# Fitting a nanobody to the loops of a neck protein

This site on the neck protein of an unclassified Queuovirinae phage poses a mixed chemical problem. Loops bearing both acidic and basic side chains run beside hydrophobic residues on strands and a helix. A binder has to cover nonpolar surface while compensating the neighbouring polar groups for any water it displaces.

Target sequence: MFAKQIKAFVDKTIKGDECTINKIRRDAAFVLFARITISTAVDKGILRGNWVCTLERPFSGEVMNPPTDRQTVINRMKTVTMGAKLGDDIWYSNNLPYAVPIMQEGWSAQTPKGTFDQHMAAWPQIVEASRKKYGG

Starting nanobody: QVQLVETGGGLVQAGGSLRLSCATSGFTFSDSSMGWYRQAPGKERELVASIYNDGTILYADSVKGRFTISRDNAKNTISLEMNSLKPDDTAVYYCNIIGYYYDRGDNWGQGTQVTVSS

The predicted pose of the binder on its target:
Amino acid sequence: MFAKQIKAFVDKTIKGDECTINKIRRDAAFVLFARITISTAVDKGILRGNWVCTLERPFSGEVMNPPTDRQTVINRMKTVTMGAKLGDDIWYSNNLPYAVPIMQEGWSAQTPKGTFDQHMAAWPQIVEASRKKYGG
Amino acid sequence: QVQLVETGGGLVQAGGSLRLSCATSGFTFSDSSMGWYRQAPGKERELVASIYNDGTILYADSVKGRFTISRDNAKNTISLEMNSLKPDDTAVYYCNIIGYYYDRGDNWGQGTQVTVSS
């Protein structure tokens, strides 16, 4: 298994109406996935372009001729996160066969071992920042 | 209002081919990213192919090499050419907009039935 799958899960402790909660969910997911995309090193070839955001189920498949520039990948991901409804699971997947070995050793010299884990560990702070943005 | 009309389904023998078409209206098609989905009886709807507005194309592993997605911005349509069909491809096929401006309701059309006999 060489795929990496990440589910953006917002704890049930977030309070607010459905519209506000959904805005918080979408914003937090977008921020996390953007950080992951940006930190995926360019010098590792097409790894960045293989990030795929999907709703409800993780993507298992292939990106044809994946772009390497981060803004294109982020825009594609943003399209999906901004369309999420309350209750949709929001997934970010990379199905490149060697993605897991690269992540274990670091993304690049500029993205050392542990950077991915730091993004995951920051999830509560990302959610709180999004809550402050929309919850007042 | 968004309308999505799927056509081209039918009964076909295993190994055969079908071409699905999706006629769209009610949104700016050329700016949109579109997907083909399918739902077999008793299963959840799944994405099988996508074509983004930047030209990026995705295929699920189950259809890679056999299905081809394409779009025609002049006609506001997307198509799915399905070759080497297998009984496991039997499902109702739907097109839809990927990420259509959150907080909008579902825009699913009626779908088109594809049945692949062995």

All structures here are predicted, and every effect on binding is judged from those models rather than measured. Numbering runs sequentially along each chain, with no antibody scheme. In each round, a script makes substitutions in the parent, meaning the best design so far.

In the starting model, the binder's CDR2 makes backbone hydrogen bonds with target E62 and M64, while CDR3 reaches target R26, G83 and K85.

## Round 1

Three binder substitutions come together: D to N at position 54, L to N at 58, and D to E at 106. In the parent, D54 rests on target T72, L58 sits against target V52, F59 and V63, and D106 pairs with target K85.

In the prediction, the combination appears to compromise binding severely, and the parent stays. No reliable complex emerges. Putting an amide against a hydrophobic patch is a plausible cause, though the three effects cannot be separated.

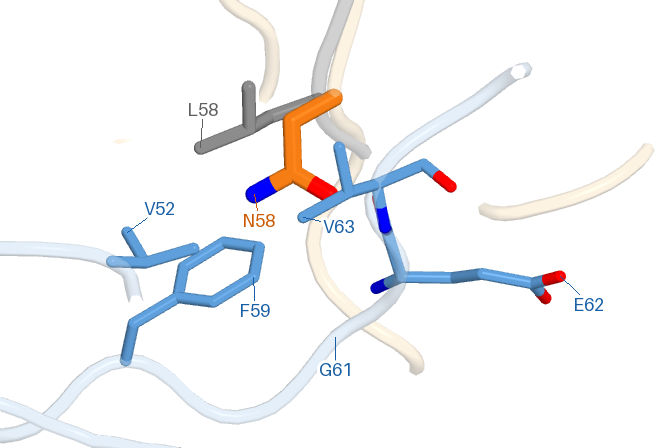
L to N at binder position 58, overlaid on the parent's pose, with the old side chain gray, the new one orange, and target residues including V52, F59 and V63 blue. Only one of the repeated predictions is pictured each time, with dashes for its possible hydrogen bonds; the discussion ignores those that don't recur across predictions.

## Round 2

The substitutions are D to I at position 54, Y to R at 59, and I to N at 98. Binder D54 touches target T72, Y59 bonds backbone to backbone with target E62 and leans on M64, and binder I98 grazes target T79 and V80.

This variant is predicted to outperform the parent, and all three changes carry forward. Binder R59 keeps the old contacts and adds packing and a salt bridge with target E62. Binder I54 only brushes target T72, and N98 has no consistent partner. Elsewhere, binder G55 and T56 gain hydrogen bonds to target N65, T56 leaves target R76, and binder E44 pairs with target R57. The added polar contacts may explain the gain, but no single substitution can claim it.

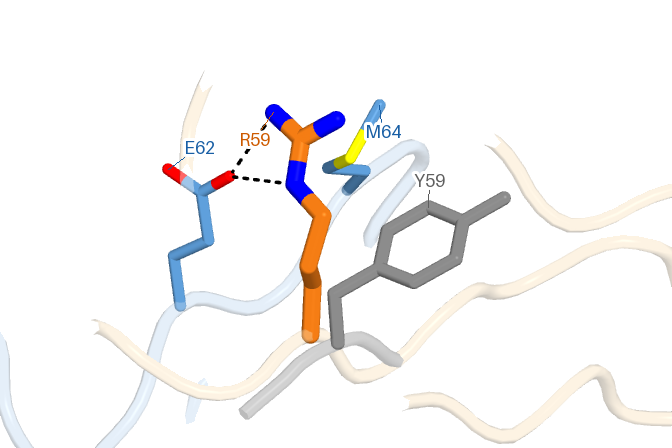
Y to R at binder position 59, beside target E62 and M64.

## Round 3

Next come G to E at position 55, R to N at 59, and Y to S at 102. Binder G55 bonds through its backbone to target N65, and R59 pairs with target E62. Binder Y102 lies against target T54 and R57, hydrogen bonding to target E56 and P58.

The set is predicted to weaken binding greatly and is dropped. The model cannot place the binder with confidence, perhaps because CDR2 and CDR3 lose contacts at once.

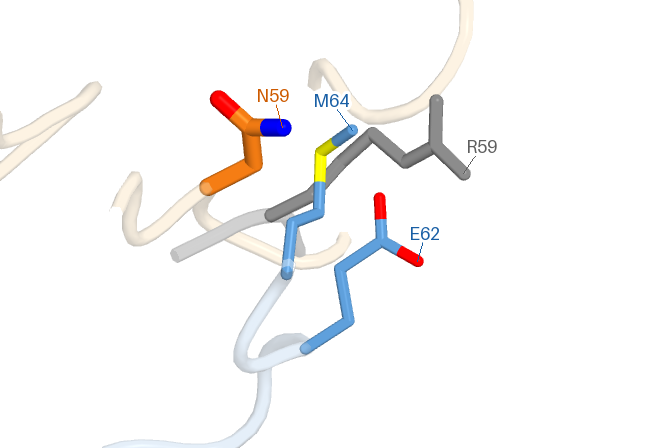
R to N at binder position 59, beside target E62 and M64.

## Round 4

Here we have G to I at position 55, Y to E at 102, and D to S at 106. Binder G55 bonds to target N65, Y102 lies along target T54 and E56 to P58, and D106 pairs with target K85.

Modelled binding appears to suffer badly, so the parent stands. The pose shifts: binder I55 still holds target N65, but E102 merely skims target G83 and S106 has no lasting contact. Salt bridges to target E56 and R57 vanish, and binder E44 ends up near the like charge of target E56. That acid may also repel the new glutamate.

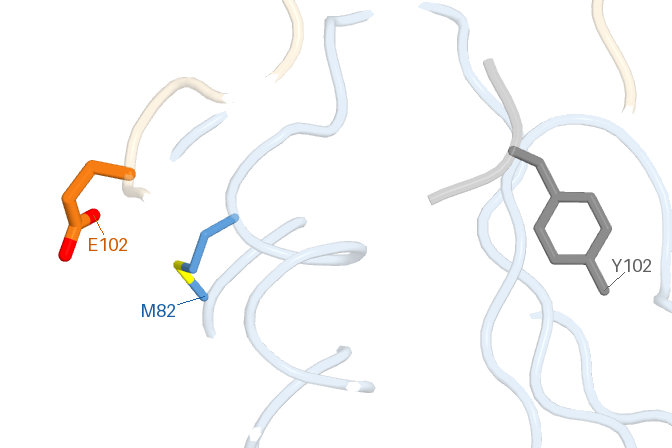
Y to E at binder position 102, with the parent overlaid on the new pose and target M82 drawn.

## Round 5

Three CDR2 neighbours change: T to W at position 56, I to M at 57, and L to Y at 58. The old residues contact, respectively, target N65 and P67, target M64, and the target patch of V52, F59 and V63.

The variant is predicted to fall far short of the parent and is discarded. It has no convincing pose, possibly because this stretch cannot accommodate two new aromatic rings.

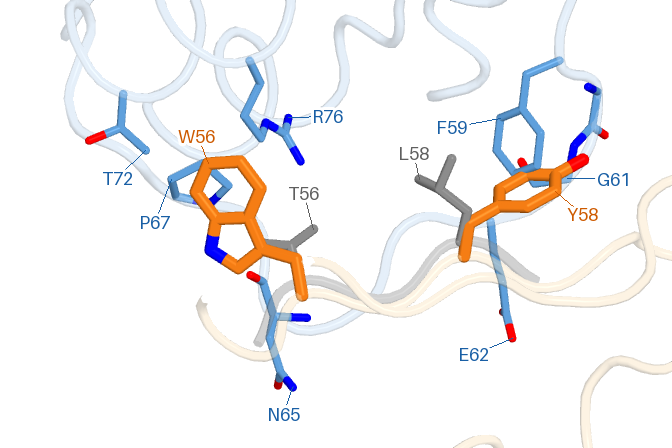
T to W at binder position 56 and L to Y at 58, overlaid on the parent's pose near target F59, N65 and P67.

## Round 6

L to P at position 58 alone replaces the leucine seated on target V52, F59 and V63.

The calculation predicts much weaker binding, and leucine stays. No dependable complex forms. Proline probably covers the patch poorly and may distort the backbone between two hydrogen-bonded neighbours.

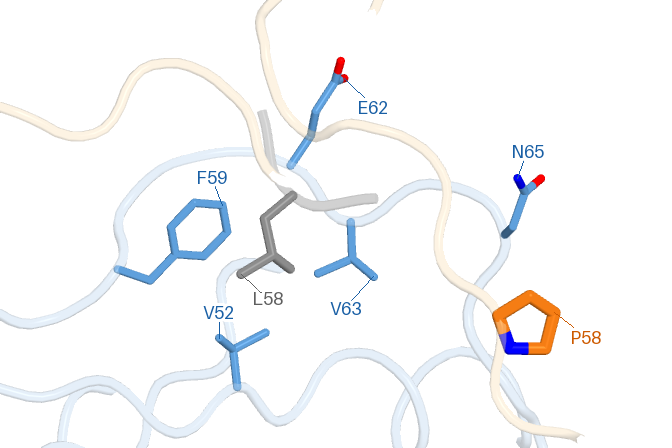
L to P at binder position 58, overlaid on the parent's pose near target V52, F59 and V63.

## Round 7

The substitution is Y to R at position 100. This CDR3 tyrosine contacts target T54, L55 and V80, and pairs its backbone with that of L55.

Predicted binding appears heavily compromised, and the change is rejected. Binder R100 finds a salt bridge to target D88 but gives up the tyrosine's contacts. One ion pair apparently cannot repay the lost packing and backbone bond.

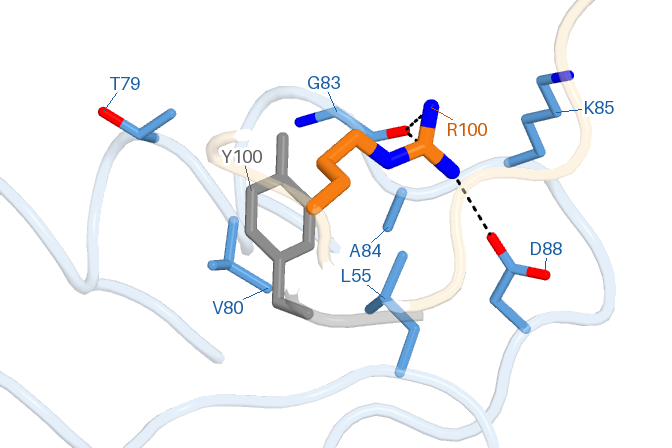
Y to R at binder position 100, among target L55, V80 and D88.

## Round 8

This round combines T to S at position 56, R to M at 59, and Y to F at 101. Binder T56 contacts target N65 and P67, while R59 pairs with target E62. Binder Y101 rests on target L55 and E56 and hydrogen bonds to target D88.

In the model, the variant underperforms the parent by a wide margin and is set aside. Its placement is uncertain. Losing a methyl, a charge and a hydroxyl together may be too much.

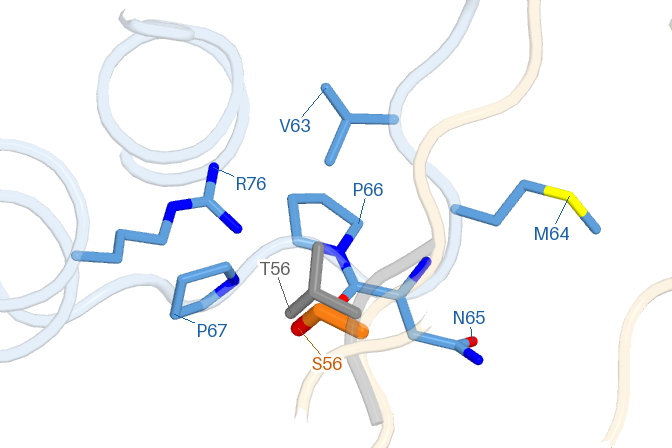
T to S at binder position 56, near target N65 and P67.

## Round 9

Y to N at position 102 removes a ring that lies on target T54 and R57, in a residue that also bonds to target E56 and P58.

This is predicted to weaken binding, so tyrosine remains. Binder N102 makes only glancing contact with target L55 to R57. Binder Y100 also loses its packing against target L55, and R45 its bond to target R57, suggesting that the ring helps seat more than itself.

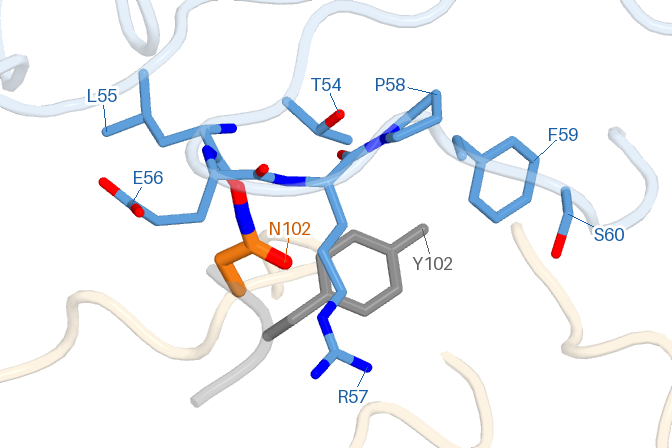
Y to N at binder position 102, alongside target T54 through S60.

## Round 10

D to S at position 103 alters a CDR3 residue whose backbone bonds to target E56.

The substitution appears to boost predicted binding, and this variant becomes the parent. Serine keeps the backbone bond and adds a side-chain hydrogen bond to the same glutamate. Replacing a like charge with a donor probably outweighs the two salt bridges lost, binder E44 with target R57 and binder R104 with target E56.

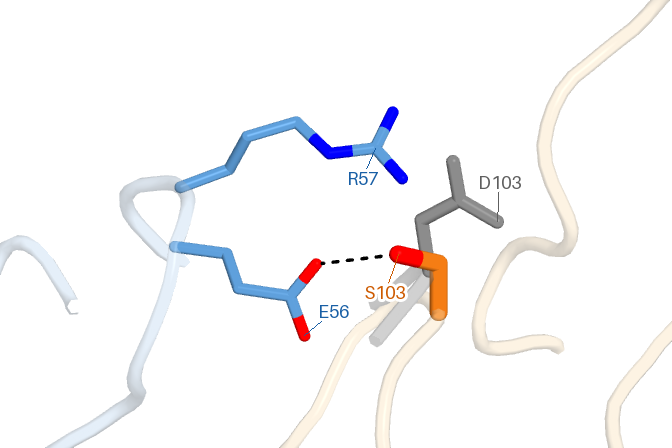
D to S at binder position 103, beside target E56 and R57.

## Round 11

The change is R to P at position 104. The arginine lies against target E56, bonds to it through the backbone, and forms a salt bridge with target D88.

The variant is computed to do far worse than the parent, which is kept. No trustworthy pose results. Proline lacks both the charge and a backbone NH, and either loss could matter.

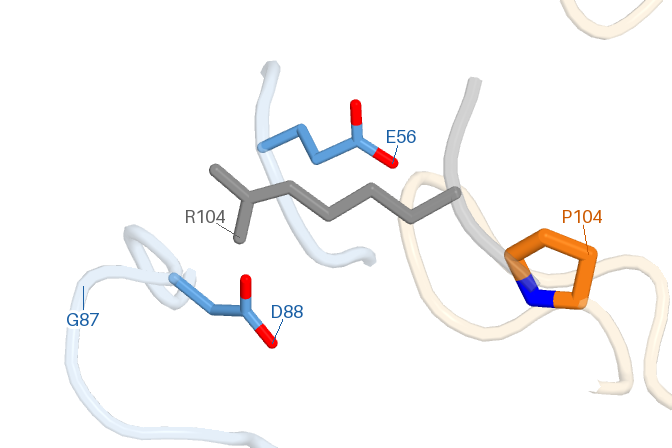
R to P at binder position 104, overlaid on the parent's pose near target E56 and D88.

## Round 12

T to H at position 56 replaces a threonine that bonds to the backbone of target N65 and touches target P67.

The model predicts weaker binding, and threonine is retained. Histidine still reaches target P67, but both it and binder G55 lose their bonds to target N65. Framework backbone bonds to target R57 and S60 also go, although the two salt bridges lost in round 10 return. The larger ring may nudge CDR2 out of position.

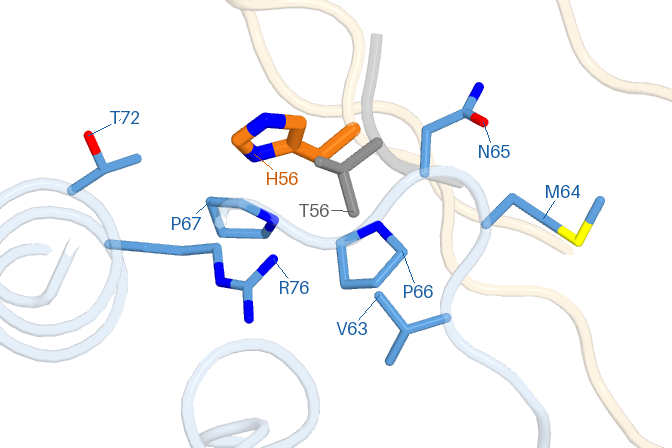
T to H at binder position 56, near target N65 and P67.

## Round 13

S to T at position 103 adds a methyl to a residue holding target E56 by both backbone and side chain.

The change appears neutral in the prediction, so the parent keeps serine. Both bonds survive, though binder D61 loses its backbone bond to target S60. A small hydroxyl side chain seems sufficient here.

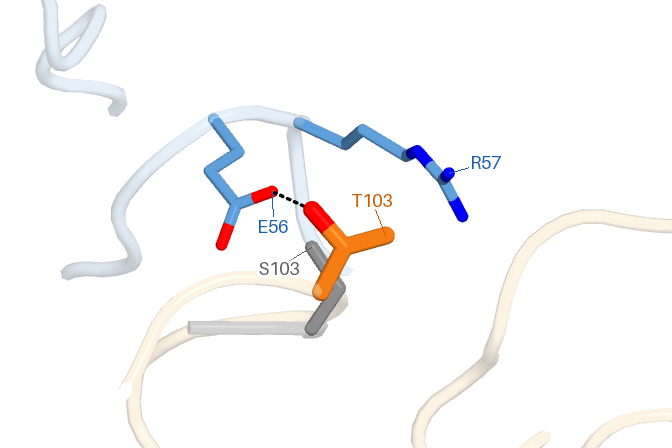
S to T at binder position 103, beside target E56 and R57.

## Round 14

Y to F at position 100 takes the hydroxyl off the ring that contacts target L55 and V80.

The variant is predicted to perform like the parent and is not adopted. Phenylalanine keeps the backbone bond to target L55 and the packing against V80, though not against L55, and binder R104 regains its bridge to target E56. Given round 7, the ring probably matters more than its hydroxyl.

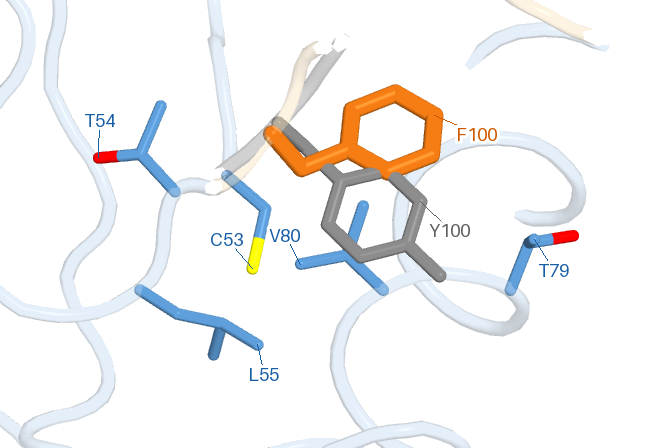
Y to F at binder position 100, near target L55 and V80.

## Round 15

Three tyrosines change: Y to Q at position 52, Y to M at 100, and Y to W at 102. The first leans on target R76, the second on target L55 and V80, and the third contacts target T54 and E56 through F59.

Together they are predicted to weaken binding sharply, and none is kept. With no credible pose, there are no contacts to tell us which is responsible.

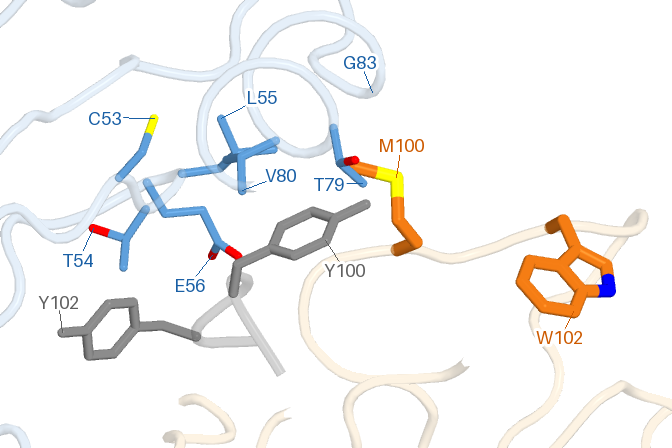
Y to W at binder position 102 and Y to M at 100, overlaid on the parent's pose near target T54, L55 and V80.

## Round 16

L to S at position 58 again replaces the side chain facing target V52, F59 and V63.

Computed binding appears greatly impaired, and the parent holds. The binder finds no well-defined placement. Since serine imposes none of proline's backbone restrictions, lost hydrophobic packing is the simplest explanation for both, and it fits asparagine too.

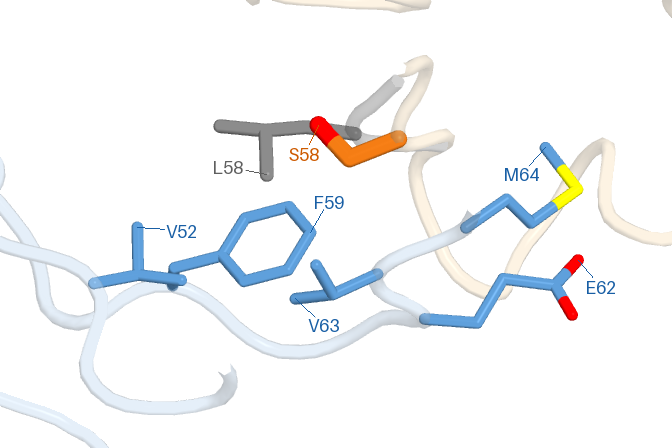
L to S at binder position 58, overlaid on the parent's pose near target V52, F59 and V63.

## Round 17

The substitutions are R to Y at position 59, Y to R at 100, and S to D at 103. The old residues engage target E62, target L55 and V80, and target E56, respectively.

The variant trails far behind the parent in predicted binding and is dropped. No reliable pose is found. Arginine at 100 is costly alone and aspartate at 103 undoes an earlier gain, so both probably contribute.

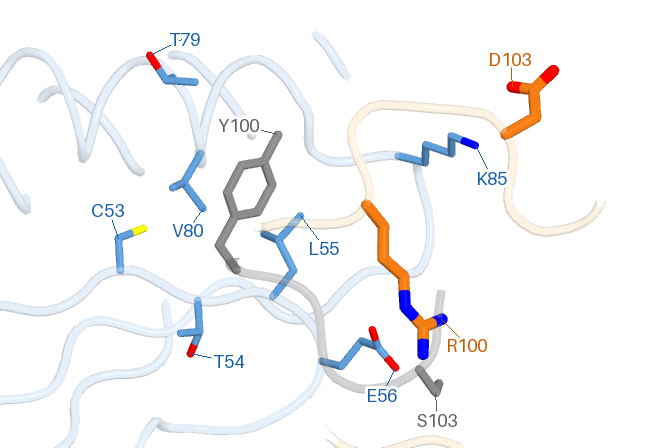
Y to R at binder position 100 and S to D at 103, overlaid on the parent's pose near target L55, E56 and V80.

## Round 18

I to Y at position 57 changes a residue that rests on target M64 and pairs with its backbone.

This is predicted to leave binding about the same, and isoleucine stays. Tyrosine preserves both contacts, although binder R45 loses its bond to target R57. This position may work largely through its backbone.

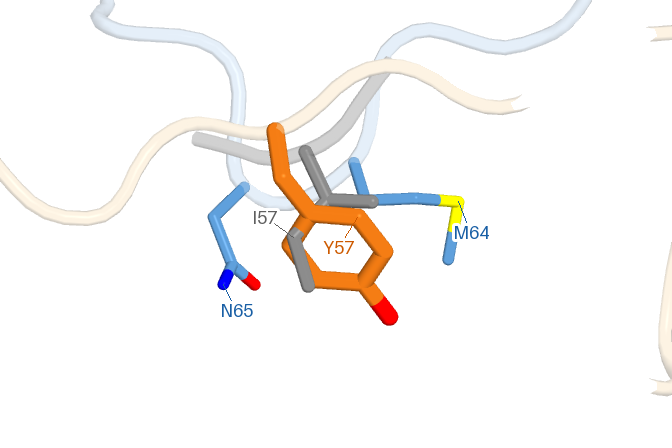
I to Y at binder position 57, beside target M64 and N65.

## What this target wants from a binder

The best design is the one from round 10, carrying D to I at position 54, Y to R at 59, I to N at 98, and D to S at 103. It is predicted to bind better than the starting nanobody, with moderate confidence in the modelled interface.

Final sequence: QVQLVETGGGLVQAGGSLRLSCATSGFTFSDSSMGWYRQAPGKERELVASIYNIGTILRADSVKGRFTISRDNAKNTISLEMNSLKPDDTAVYYCNINGYYYSRGDNWGQGTQVTVSS

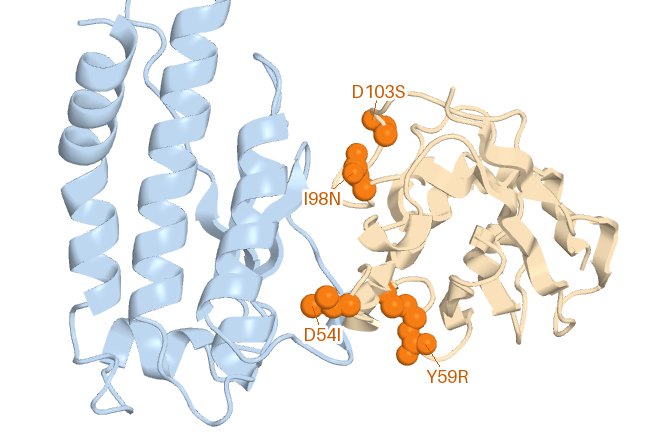
The whole final complex, with the target pale blue, the binder pale orange, and side chains that differ from the start as orange spheres.

The predictions favor a CDR2 that pairs its backbone with target E62 and M64 and sets binder L58 on target V52, F59 and V63. Threonine is preferred to histidine at binder position 56, while 57 accepts isoleucine or tyrosine. Arginine at binder position 59 complements target E62, though its benefit is never isolated.

In CDR3, they favor tyrosine or phenylalanine at position 100, by target L55 and V80, and tyrosine at 102, against target T54, R57 and P58. Binder position 103 does best with serine or threonine facing target E56, and binder R104 supplies a backbone bond to that glutamate and a charge for target D88.

The models argue against proline at binder positions 58 or 104, a small polar residue at 58, arginine at 100, asparagine at 102, and aspartate at 103. They favor preserving backbone pairing and hydrophobic packing over gaining a salt bridge at their expense.